User: The target is thiol reductase thioredoxin from Paenibacillus, and the sequence shown may be one domain of it.
Target sequence: MKKLSSASEFEREIQGDQTAVVKFYADWCPDCKRLDQHFGQIISEYPTFNFYDVNVEELVDVAEGQDVRGIPSLLVFRNGQKVAHLHSANLKTPQQARDFLNTL
Starting minibinder sequence: DYVEDAVRFLRILRREDPELARRIMSMSKEELREFYKELGEDPEAYDRFRSLFRSEEEFRYYFGFFSLFLIYLARYYRRVIERMRRELEEEQ

Predicted complex (target, then binder):
Amino acid sequence: MKKLSSASEFEREIQGDQTAVVKFYADWCPDCKRLDQHFGQIISEYPTFNFYDVNVEELVDVAEGQDVRGIPSLLVFRNGQKVAHLHSANLKTPQQARDFLNTL
Amino acid sequence: DYVEDAVRFLRILRREDPELARRIMSMSKEELREFYKELGEDPEAYDRFRSLFRSEEEFRYYFGFFSLFLIYLARYYRRVIERMRRELEEEQ
């Protein structure tokens, strides 16, 4: 999993034809910390997806521009287009993350 | 949009626990962060906060939103407060 550190890097990394899965988080977020305990395993289950992190406090404009309304959120991109969006209300367990990724 | 979600969030808090709503409105960003961490780490505090919402779905939405409320607060604070004040005046 690669952390995106600038808006330019975010825009570049979502342009590919491979599925880019971007997790939006903050360091102090309790739900984000709980998800992180299991997310390494989830990443290994989807080797054809590229996984990225965005710290919302560092990239506030990116998060706002993508309509992130809660954390953690999973947003999915192909060819520069957002093709799926999993709101934090539906990302409380690792299985919810798997269920979402299985639809891609 | 953020402003609409923030106004709804604050209205729920003000209706269900006016004292908590006032505390949240007066907290610094760091105080809000610590309060939110406590909600996630203390089951009793978590359950009390959850009870303010009409459904599990509403709670899940606004618990996740609370983090962004904190992050975006300075950017949108005046718009949220003005929207809240105007709505109260119209209801009178």
Every structure here is a computed model, and each effect comes from comparing a structure prediction model's interface scores, not from measurement.
The starting design serves as the first reference. Round one is F65I, in helix 5 of the binder: an aromatic ring gives way to a smaller, branched aliphatic chain. How does it do?

Model: It scores below the reference, which stays as it was. In the reference, the binder's Phe65 makes only light contact with the target's Arg69 and Gly70. With Ile65, the model can't settle on a reliable placement for the binder, so there are no new contacts to interpret. One inference is that the flat ring matters here for more than its slight touch on the target.

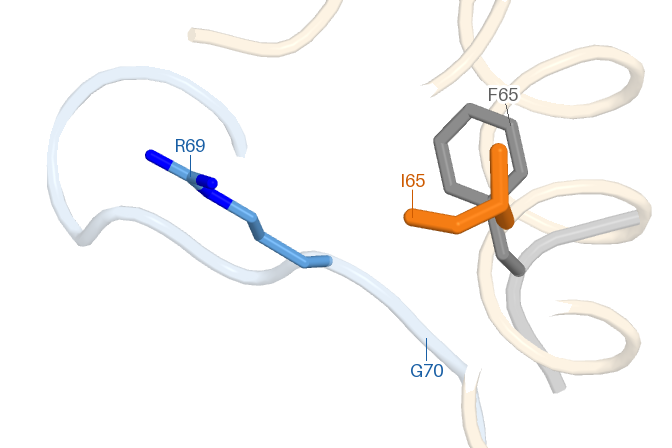
Close-up of F65I laid onto the earlier design's pose, with the old side chain in gray, the new one in orange and the target's Arg69 and Gly70 in blue. In every panel, a dashed line is a polar contact in that particular model; the text counts only contacts that most of the models share.

User: The next replacement is at the same position, F65Y. It keeps the ring and adds a hydroxyl. What changes?

Model: Essentially nothing in the score: F65Y is predicted to be harmless, and the reference is kept. Tyr65 touches the target's Arg69 and Gly70 as lightly as Phe65 did. Elsewhere, the binder's Tyr2 now packs on the target's Glu64 and Arg69, and its side chain hydrogen-bonds to the backbone of Val68, while the binder's Tyr76 loses its packing on Glu64. Keeping an aromatic ring may be why this variant holds up where isoleucine did not.

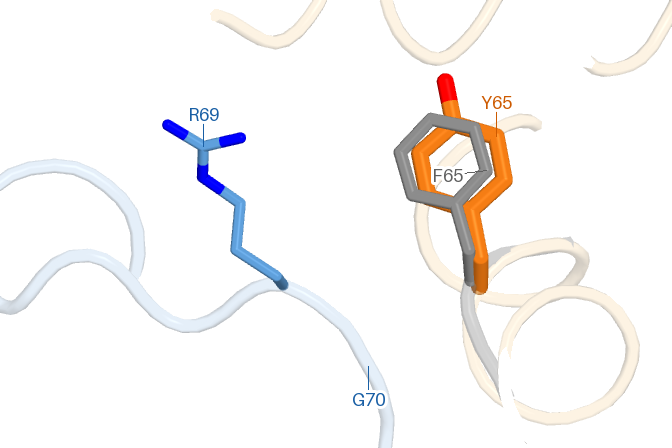
Close-up of F65Y beside the target's Arg69 and Gly70.

User: Now I71D, also in helix 5, which puts a negatively charged side chain in place of a greasy one. What is the effect?

Model: It is computed to be highly unfavorable, so the reference still stands. The binder's Ile71 packs on the target's Trp28, Val56 and Glu57. The model finds no dependable pose with Asp71. Aspartate is a likely misfit because it brings charge to a largely nonpolar spot and sits near an acid, Glu57, that would repel it.

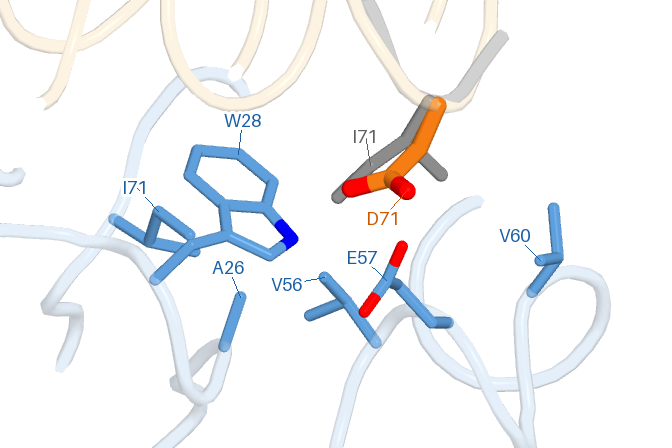
Close-up of I71D with the target's Ala26, Trp28, Val56, Glu57, Val60 and Ile71.

User: Round four is Y61H, which exchanges one ring for a smaller, more polar one. Does the design tolerate it?

Model: No, it is predicted to diminish binding severely, and the reference doesn't change. The binder's Tyr61 packs on the target's His87, but the histidine variant has no trustworthy pose to compare. Histidine is smaller than tyrosine and also lacks its hydroxyl; this result alone can't say which difference matters.

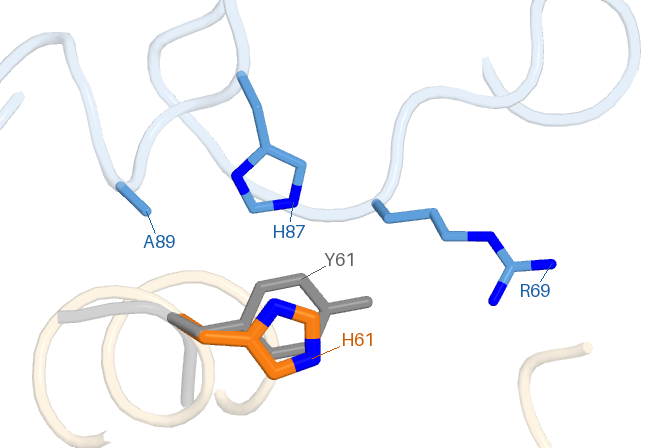
Close-up of Y61H with the target's Arg69, His87 and Ala89.

User: One position earlier there is R60N. A long, positively charged side chain becomes a short, neutral, polar one. What happens?

Model: This one is expected to enhance affinity, and it becomes the new reference. Arg60 had packed on the target's Ala89 and Lys92, and its side chain had hydrogen-bonded to the backbone of Ala89. Asn60 keeps the packing and gives up the hydrogen bond. A plausible reason for the gain is charge: arginine and Lys92 are both positive, and asparagine removes that repulsion.

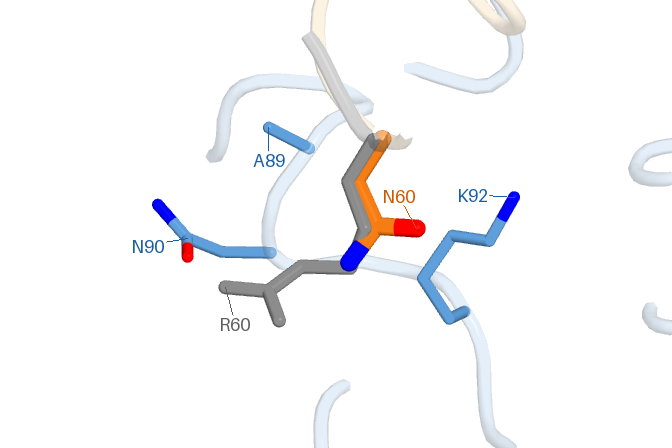
Close-up of R60N with the target's Ala89, Asn90 and Lys92.

User: With Asn60 carried forward, the next replacement is Y61L, from an aromatic side chain to an aliphatic one. What is predicted?

Model: It scores far below the reference, so Tyr61 stays. Leu61 packs on the target's Ala89 rather than on His87. The binder's Ile71 gains packing on Val60, but its Lys37 loses packing on Trp28. Leucine is greasy enough, yet it has neither tyrosine's ring nor its hydroxyl, which suggests that nonpolar character alone isn't sufficient here.

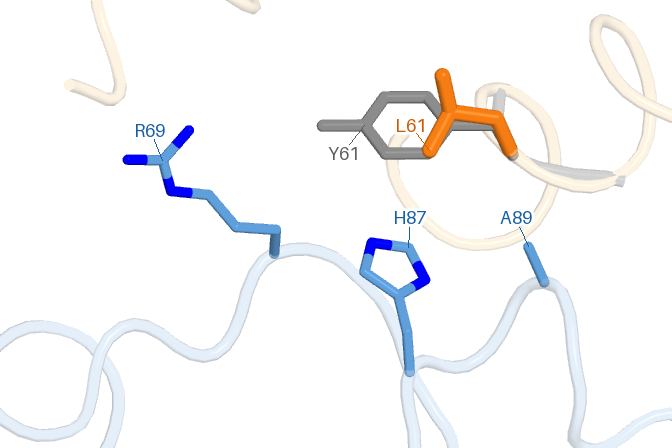
Close-up of Y61L with the target's Arg69, His87 and Ala89.

User: What about Y61R, which brings a long, positively charged chain to that position?

Model: Again the predicted loss is large, and the reference is unchanged. Arg61 gives up the packing on the target's His87 and only grazes Ala89. There are gains elsewhere: the binder's Tyr2 packs on Glu64, and the side chain of Tyr72 hydrogen-bonds to the backbone of Val68. They don't make up the difference. A flexible charged chain is probably a poor stand-in for tyrosine's ring.

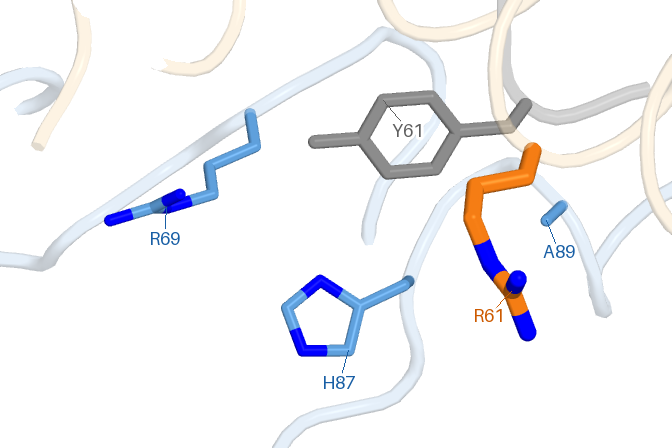
Close-up of Y61R with the target's Arg69, His87 and Ala89.

User: Round eight is G64A, which adds a single methyl group in helix 5. How much can that matter?

Model: A great deal, by this prediction: it is computed to be strongly unfavorable and isn't adopted. Gly64 shares a backbone-to-backbone hydrogen bond with the target's Ile71. Ala64 loses it and packs on Ser88 instead. The side chain of the binder's Ser67 picks up a hydrogen bond to the backbone of Ile71, but three contacts vanish: Tyr61 on His87, Phe63 on Asp31, and the binder's Ile71 on Glu57. The likely cause is size, with the methyl taking up room where the two chains run close.

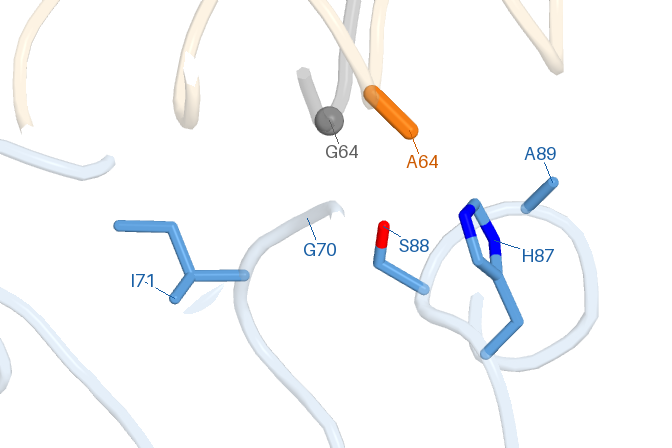
Close-up of G64A with the target's Gly70, Ile71, His87, Ser88 and Ala89.

User: Moving to helix 3, K29R swaps one positive side chain for another. Is that a neutral exchange?

Model: It is predicted to be harmful, so Lys29 remains in the reference. Lys29 forms a salt bridge with the target's Glu57, whereas Arg29 has no lasting contact with the target. Since both side chains are positive, charge alone can't account for the drop. Arginine's bulkier head group may simply fit less well.

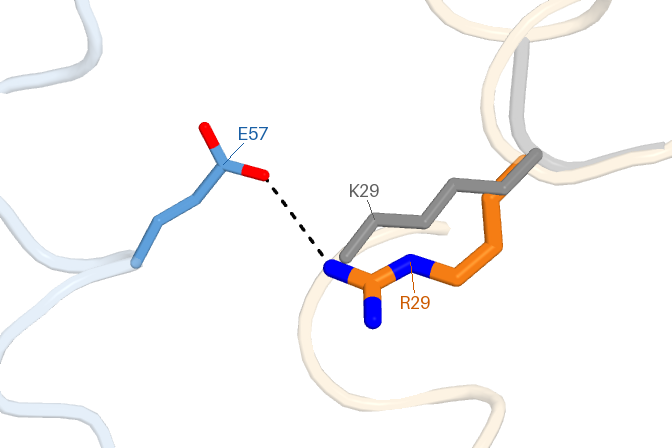
Close-up of K29R with the target's Glu57.

User: Position 60 comes up again with N60I, from a polar side chain to a greasy, branched one. What is the result?

Model: It is expected to reduce affinity sharply, and Asn60 is retained. Asn60 packs on the target's Ala89 and Lys92, while the isoleucine version yields no pose worth reading. Isoleucine is neutral too, so lacking a positive charge isn't enough at this position. A polar side chain probably suits the neighborhood of Lys92 better.

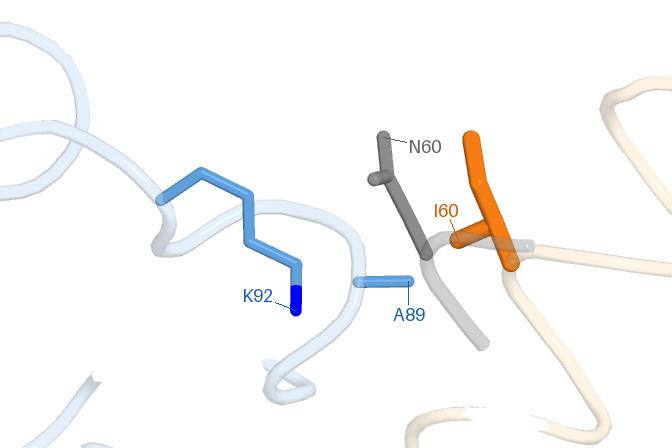
Close-up of N60I with the target's Ala89 and Lys92.

User: Next is S67E, replacing a small polar residue in helix 5 with a larger, negatively charged one. Does it help?

Model: It doesn't; the variant scores below the reference, which is kept. Ser67 packs on the target's Trp28 and Ile71. Glu67 holds on to Ile71 but trades Trp28 for Ala26, and the binder's own Ile71 also loses its packing on Trp28. Glutamate is both bulkier and charged, and it finds no positive partner here, so it seems to disturb a close, mostly nonpolar contact.

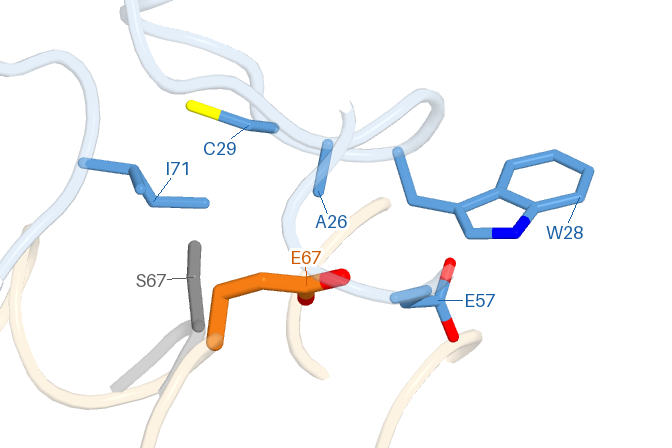
Close-up of S67E with the target's Ala26, Trp28, Cys29, Glu57 and Ile71.

User: The following replacement is F63D, a large aromatic side chain to a small acidic one. How does that play out?

Model: Badly: the computed drop is large, and Phe63 stays. Phe63 packs on the target's Asp31. Asp63 sits near that same residue with a like charge, though it does form a salt bridge with Lys92. The backbone of the binder's Asn60 also gains a hydrogen bond to Lys92, and Leu68 adds packing on Val56 and Ile71, while Tyr72 loses its packing on Glu64. Repulsion from Asp31 and the missing ring seem to outweigh the gains.

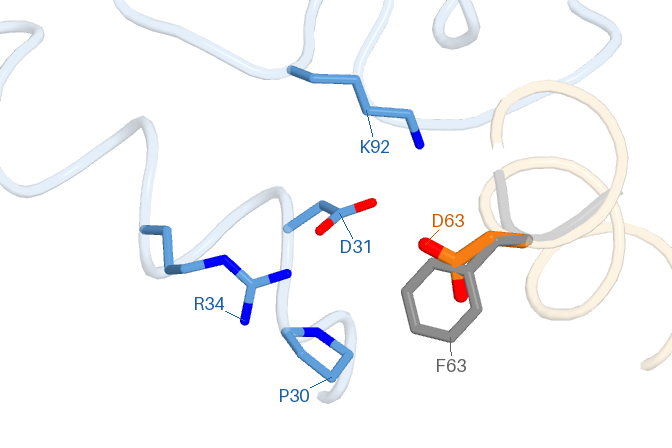
Close-up of F63D with the target's Pro30, Asp31, Arg34 and Lys92.

User: Then Y72W, which exchanges tyrosine for a larger aromatic residue. What does the extra surface do?

Model: It adds contact, yet the replacement is computed to be unfavorable and the reference holds. Tyr72 packs on the target's Val60 and Glu64, and its side chain hydrogen-bonds to the backbone of Glu64. Trp72 keeps the packing and extends it to Ala63, but that hydrogen bond is gone. The binder's Lys37 also loses its packing on Trp28. The lost polar contact probably costs more than the added surface returns.

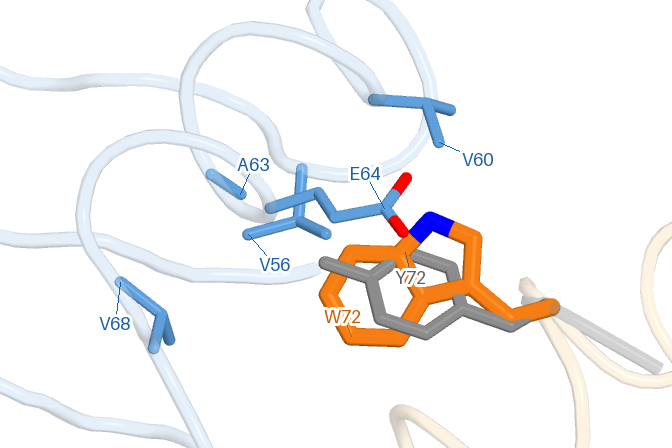
Close-up of Y72W with the target's Val56, Val60, Ala63, Glu64 and Val68.

User: Back in helix 3, R33K again exchanges one positive side chain for another, this time arginine for lysine. What is the effect?

Model: It is predicted to boost binding, and Lys33 joins the reference. The contacts don't explain why: Arg33 packed on the target's Trp28 and formed a salt bridge with Glu57, and Lys33 does both as well. What can be said is that a positive charge is retained opposite Glu57.

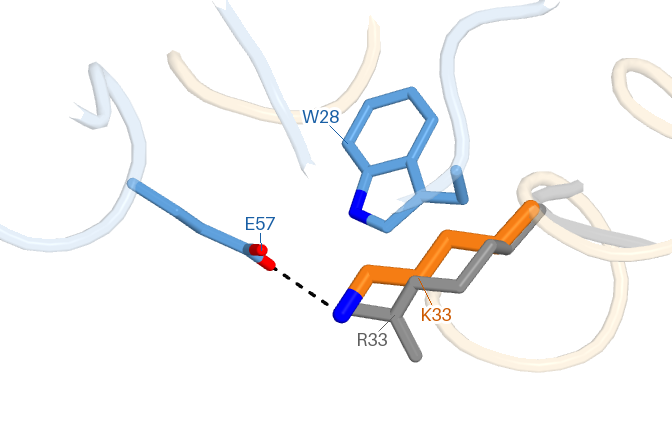
Close-up of R33K with the target's Trp28 and Glu57.

User: On that updated reference, Y61F removes only the hydroxyl from Tyr61. Is that a small change?

Model: Small in chemistry, but not in the prediction: it scores far below the reference, so tyrosine stays. Phe61 still packs on the target's His87, and the binder's Leu68 even gains packing on Val56. This variant isolates the hydroxyl, which therefore appears to matter, although the listed contacts don't show how.

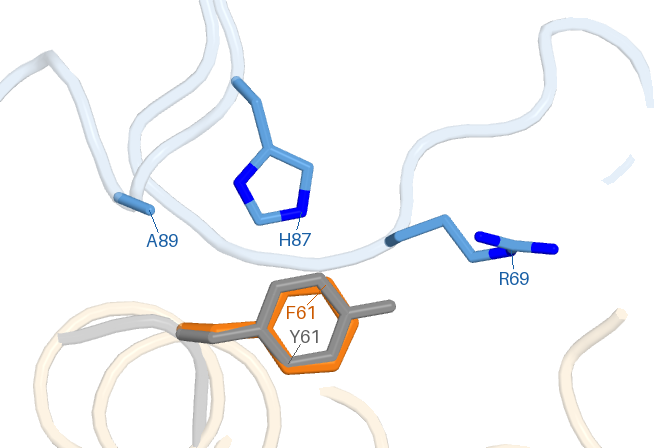
Close-up of Y61F with the target's Arg69, His87 and Ala89.

User: Round sixteen is K37M in helix 3, where a positive side chain becomes an uncharged, greasy one of similar length. What follows?

Model: It is computed to be favorable and is carried forward. Lys37 made only faint contact with the target's Trp28 and Pro30, whereas Met37 packs properly on Trp28. The binder's Phe63 gains packing on Pro30 as well. An uncharged, nonpolar chain is a natural match for tryptophan's broad, greasy surface, which may account for the improvement.

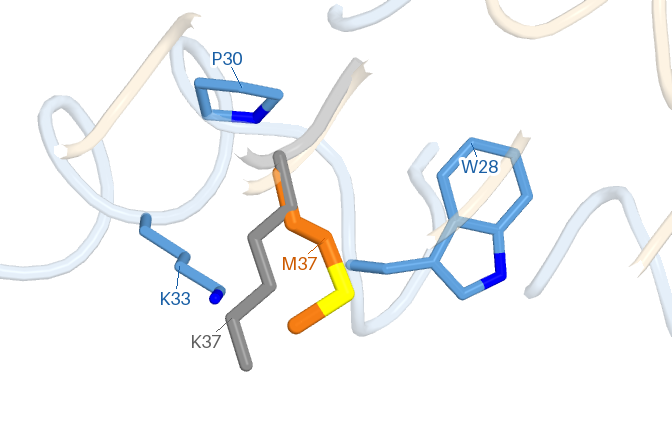
Close-up of K37M with the target's Trp28, Pro30 and Lys33.

User: Next, L68M in helix 5 replaces one nonpolar side chain with a longer, more flexible one. Does the reference change?

Model: No, the two score about the same, so Leu68 is kept. Leu68 packs on the target's Val68, Arg69 and Gly70; Met68 covers those three and reaches Val56 and Ile71 too. The wider contact brings no predicted advantage. Both side chains are nonpolar and of similar size, which may be why they are interchangeable.

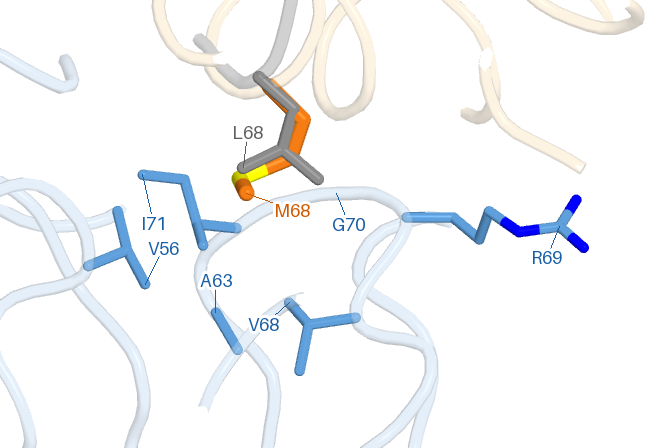
Close-up of L68M with the target's Val56, Ala63, Val68, Arg69, Gly70 and Ile71.

User: L70I, also in helix 5, is subtler still: the same atoms, branched differently. Can the model tell them apart?

Model: It can: L70I is predicted to be helpful, and Ile70 enters the reference. Both leucine and isoleucine pack on the target's Trp28, so the contacts give no reason for the gain. It may lie in how the branched shape fits, but that remains a guess.

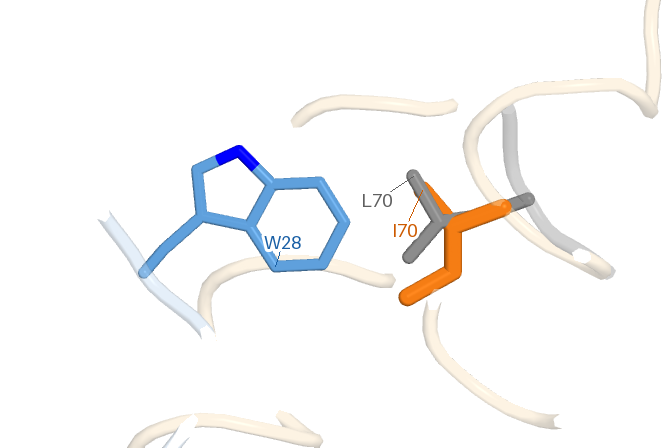
Close-up of L70I with the target's Trp28.

User: F65I now returns, this time on a reference carrying Asn60, Lys33, Met37 and Ile70. Does the new background alter the answer?

Model: It makes the answer harsher: the variant now scores far below the reference, and Phe65 stays. This time there is a pose to read. Ile65 barely meets the target's Arg69 and loses the light touch on Gly70. Phe63 lets go of Pro30 and Asp31, and Gly64 loses its backbone hydrogen bond with the target's Ile71. The binder's Ile71 does gain packing on that residue. The ring at 65 may help keep its neighbors in place.

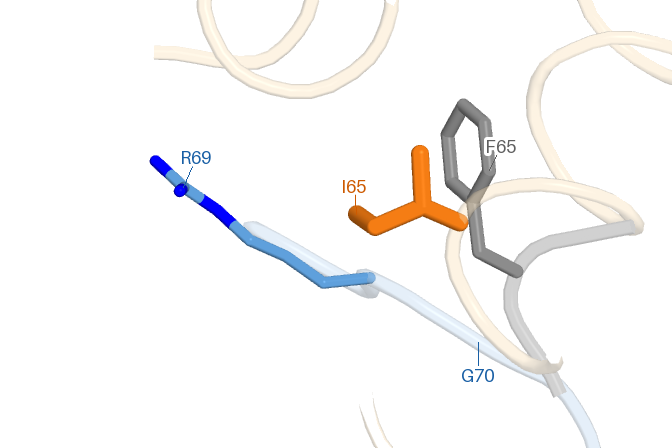
Close-up of F65I in the later background with the target's Arg69 and Gly70.

User: Which design stands at the end, and how does it compare with the start?

Model: The overall best carries R60N, R33K, K37M and L70I, each of which improved the prediction when it was added. It is computed to score far above the starting design, with a confident predicted interface.
Final sequence: DYVEDAVRFLRILRREDPELARRIMSMSKEELKEFYMELGEDPEAYDRFRSLFRSEEEFNYYFGFFSLFIIYLARYYRRVIERMRRELEEEQ

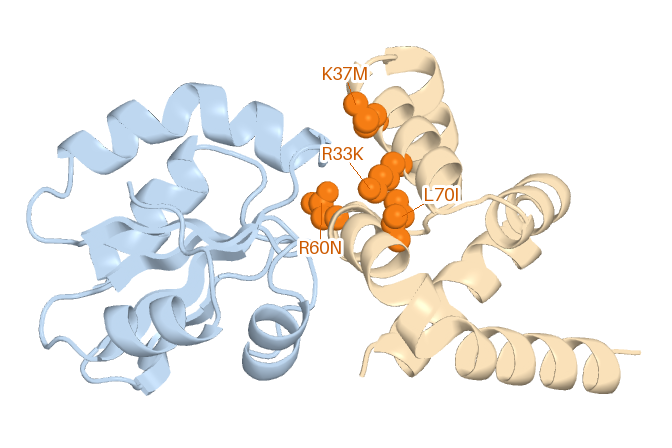
The whole final complex, with the target in pale blue, the binder in pale orange and the side chains that differ from the start as orange spheres.

User: So what does this target want from a binder?

Model: The predictions favor a nonpolar surface over the target's Trp28, framed by well-placed polar and charged contacts. Ile70, Ile71 and Met37 supply much of that surface, along with Tyr36, which was never varied. At 68, leucine and methionine serve equally well.

Position 61 is the most demanding: histidine, leucine, arginine and phenylalanine all fall far short of tyrosine, so both ring and hydroxyl seem to count. Position 65 favors an aromatic ring, with or without a hydroxyl. At 72, tyrosine does better than the larger tryptophan. Phe63 belongs beside Pro30 and Asp31, where an acid fares badly. Gly64 should stay bare, and Ser67 small.

Charge needs care. Lysine is favored over arginine at both 29 and 33, facing the target's Glu57. Arg75 bridges to Asp61 and Glu64, and Asp5 to Arg69, but neither was tested by replacement. Near Lys92, asparagine at 60 is preferred to both arginine and isoleucine.

What to avoid, then, is acid at 63, 67 or 71, extra bulk at 64, and the loss of the ring at 61 or 65. More contact isn't a reliable guide by itself: tryptophan at 72 and methionine at 68 both touched more of the target without scoring better.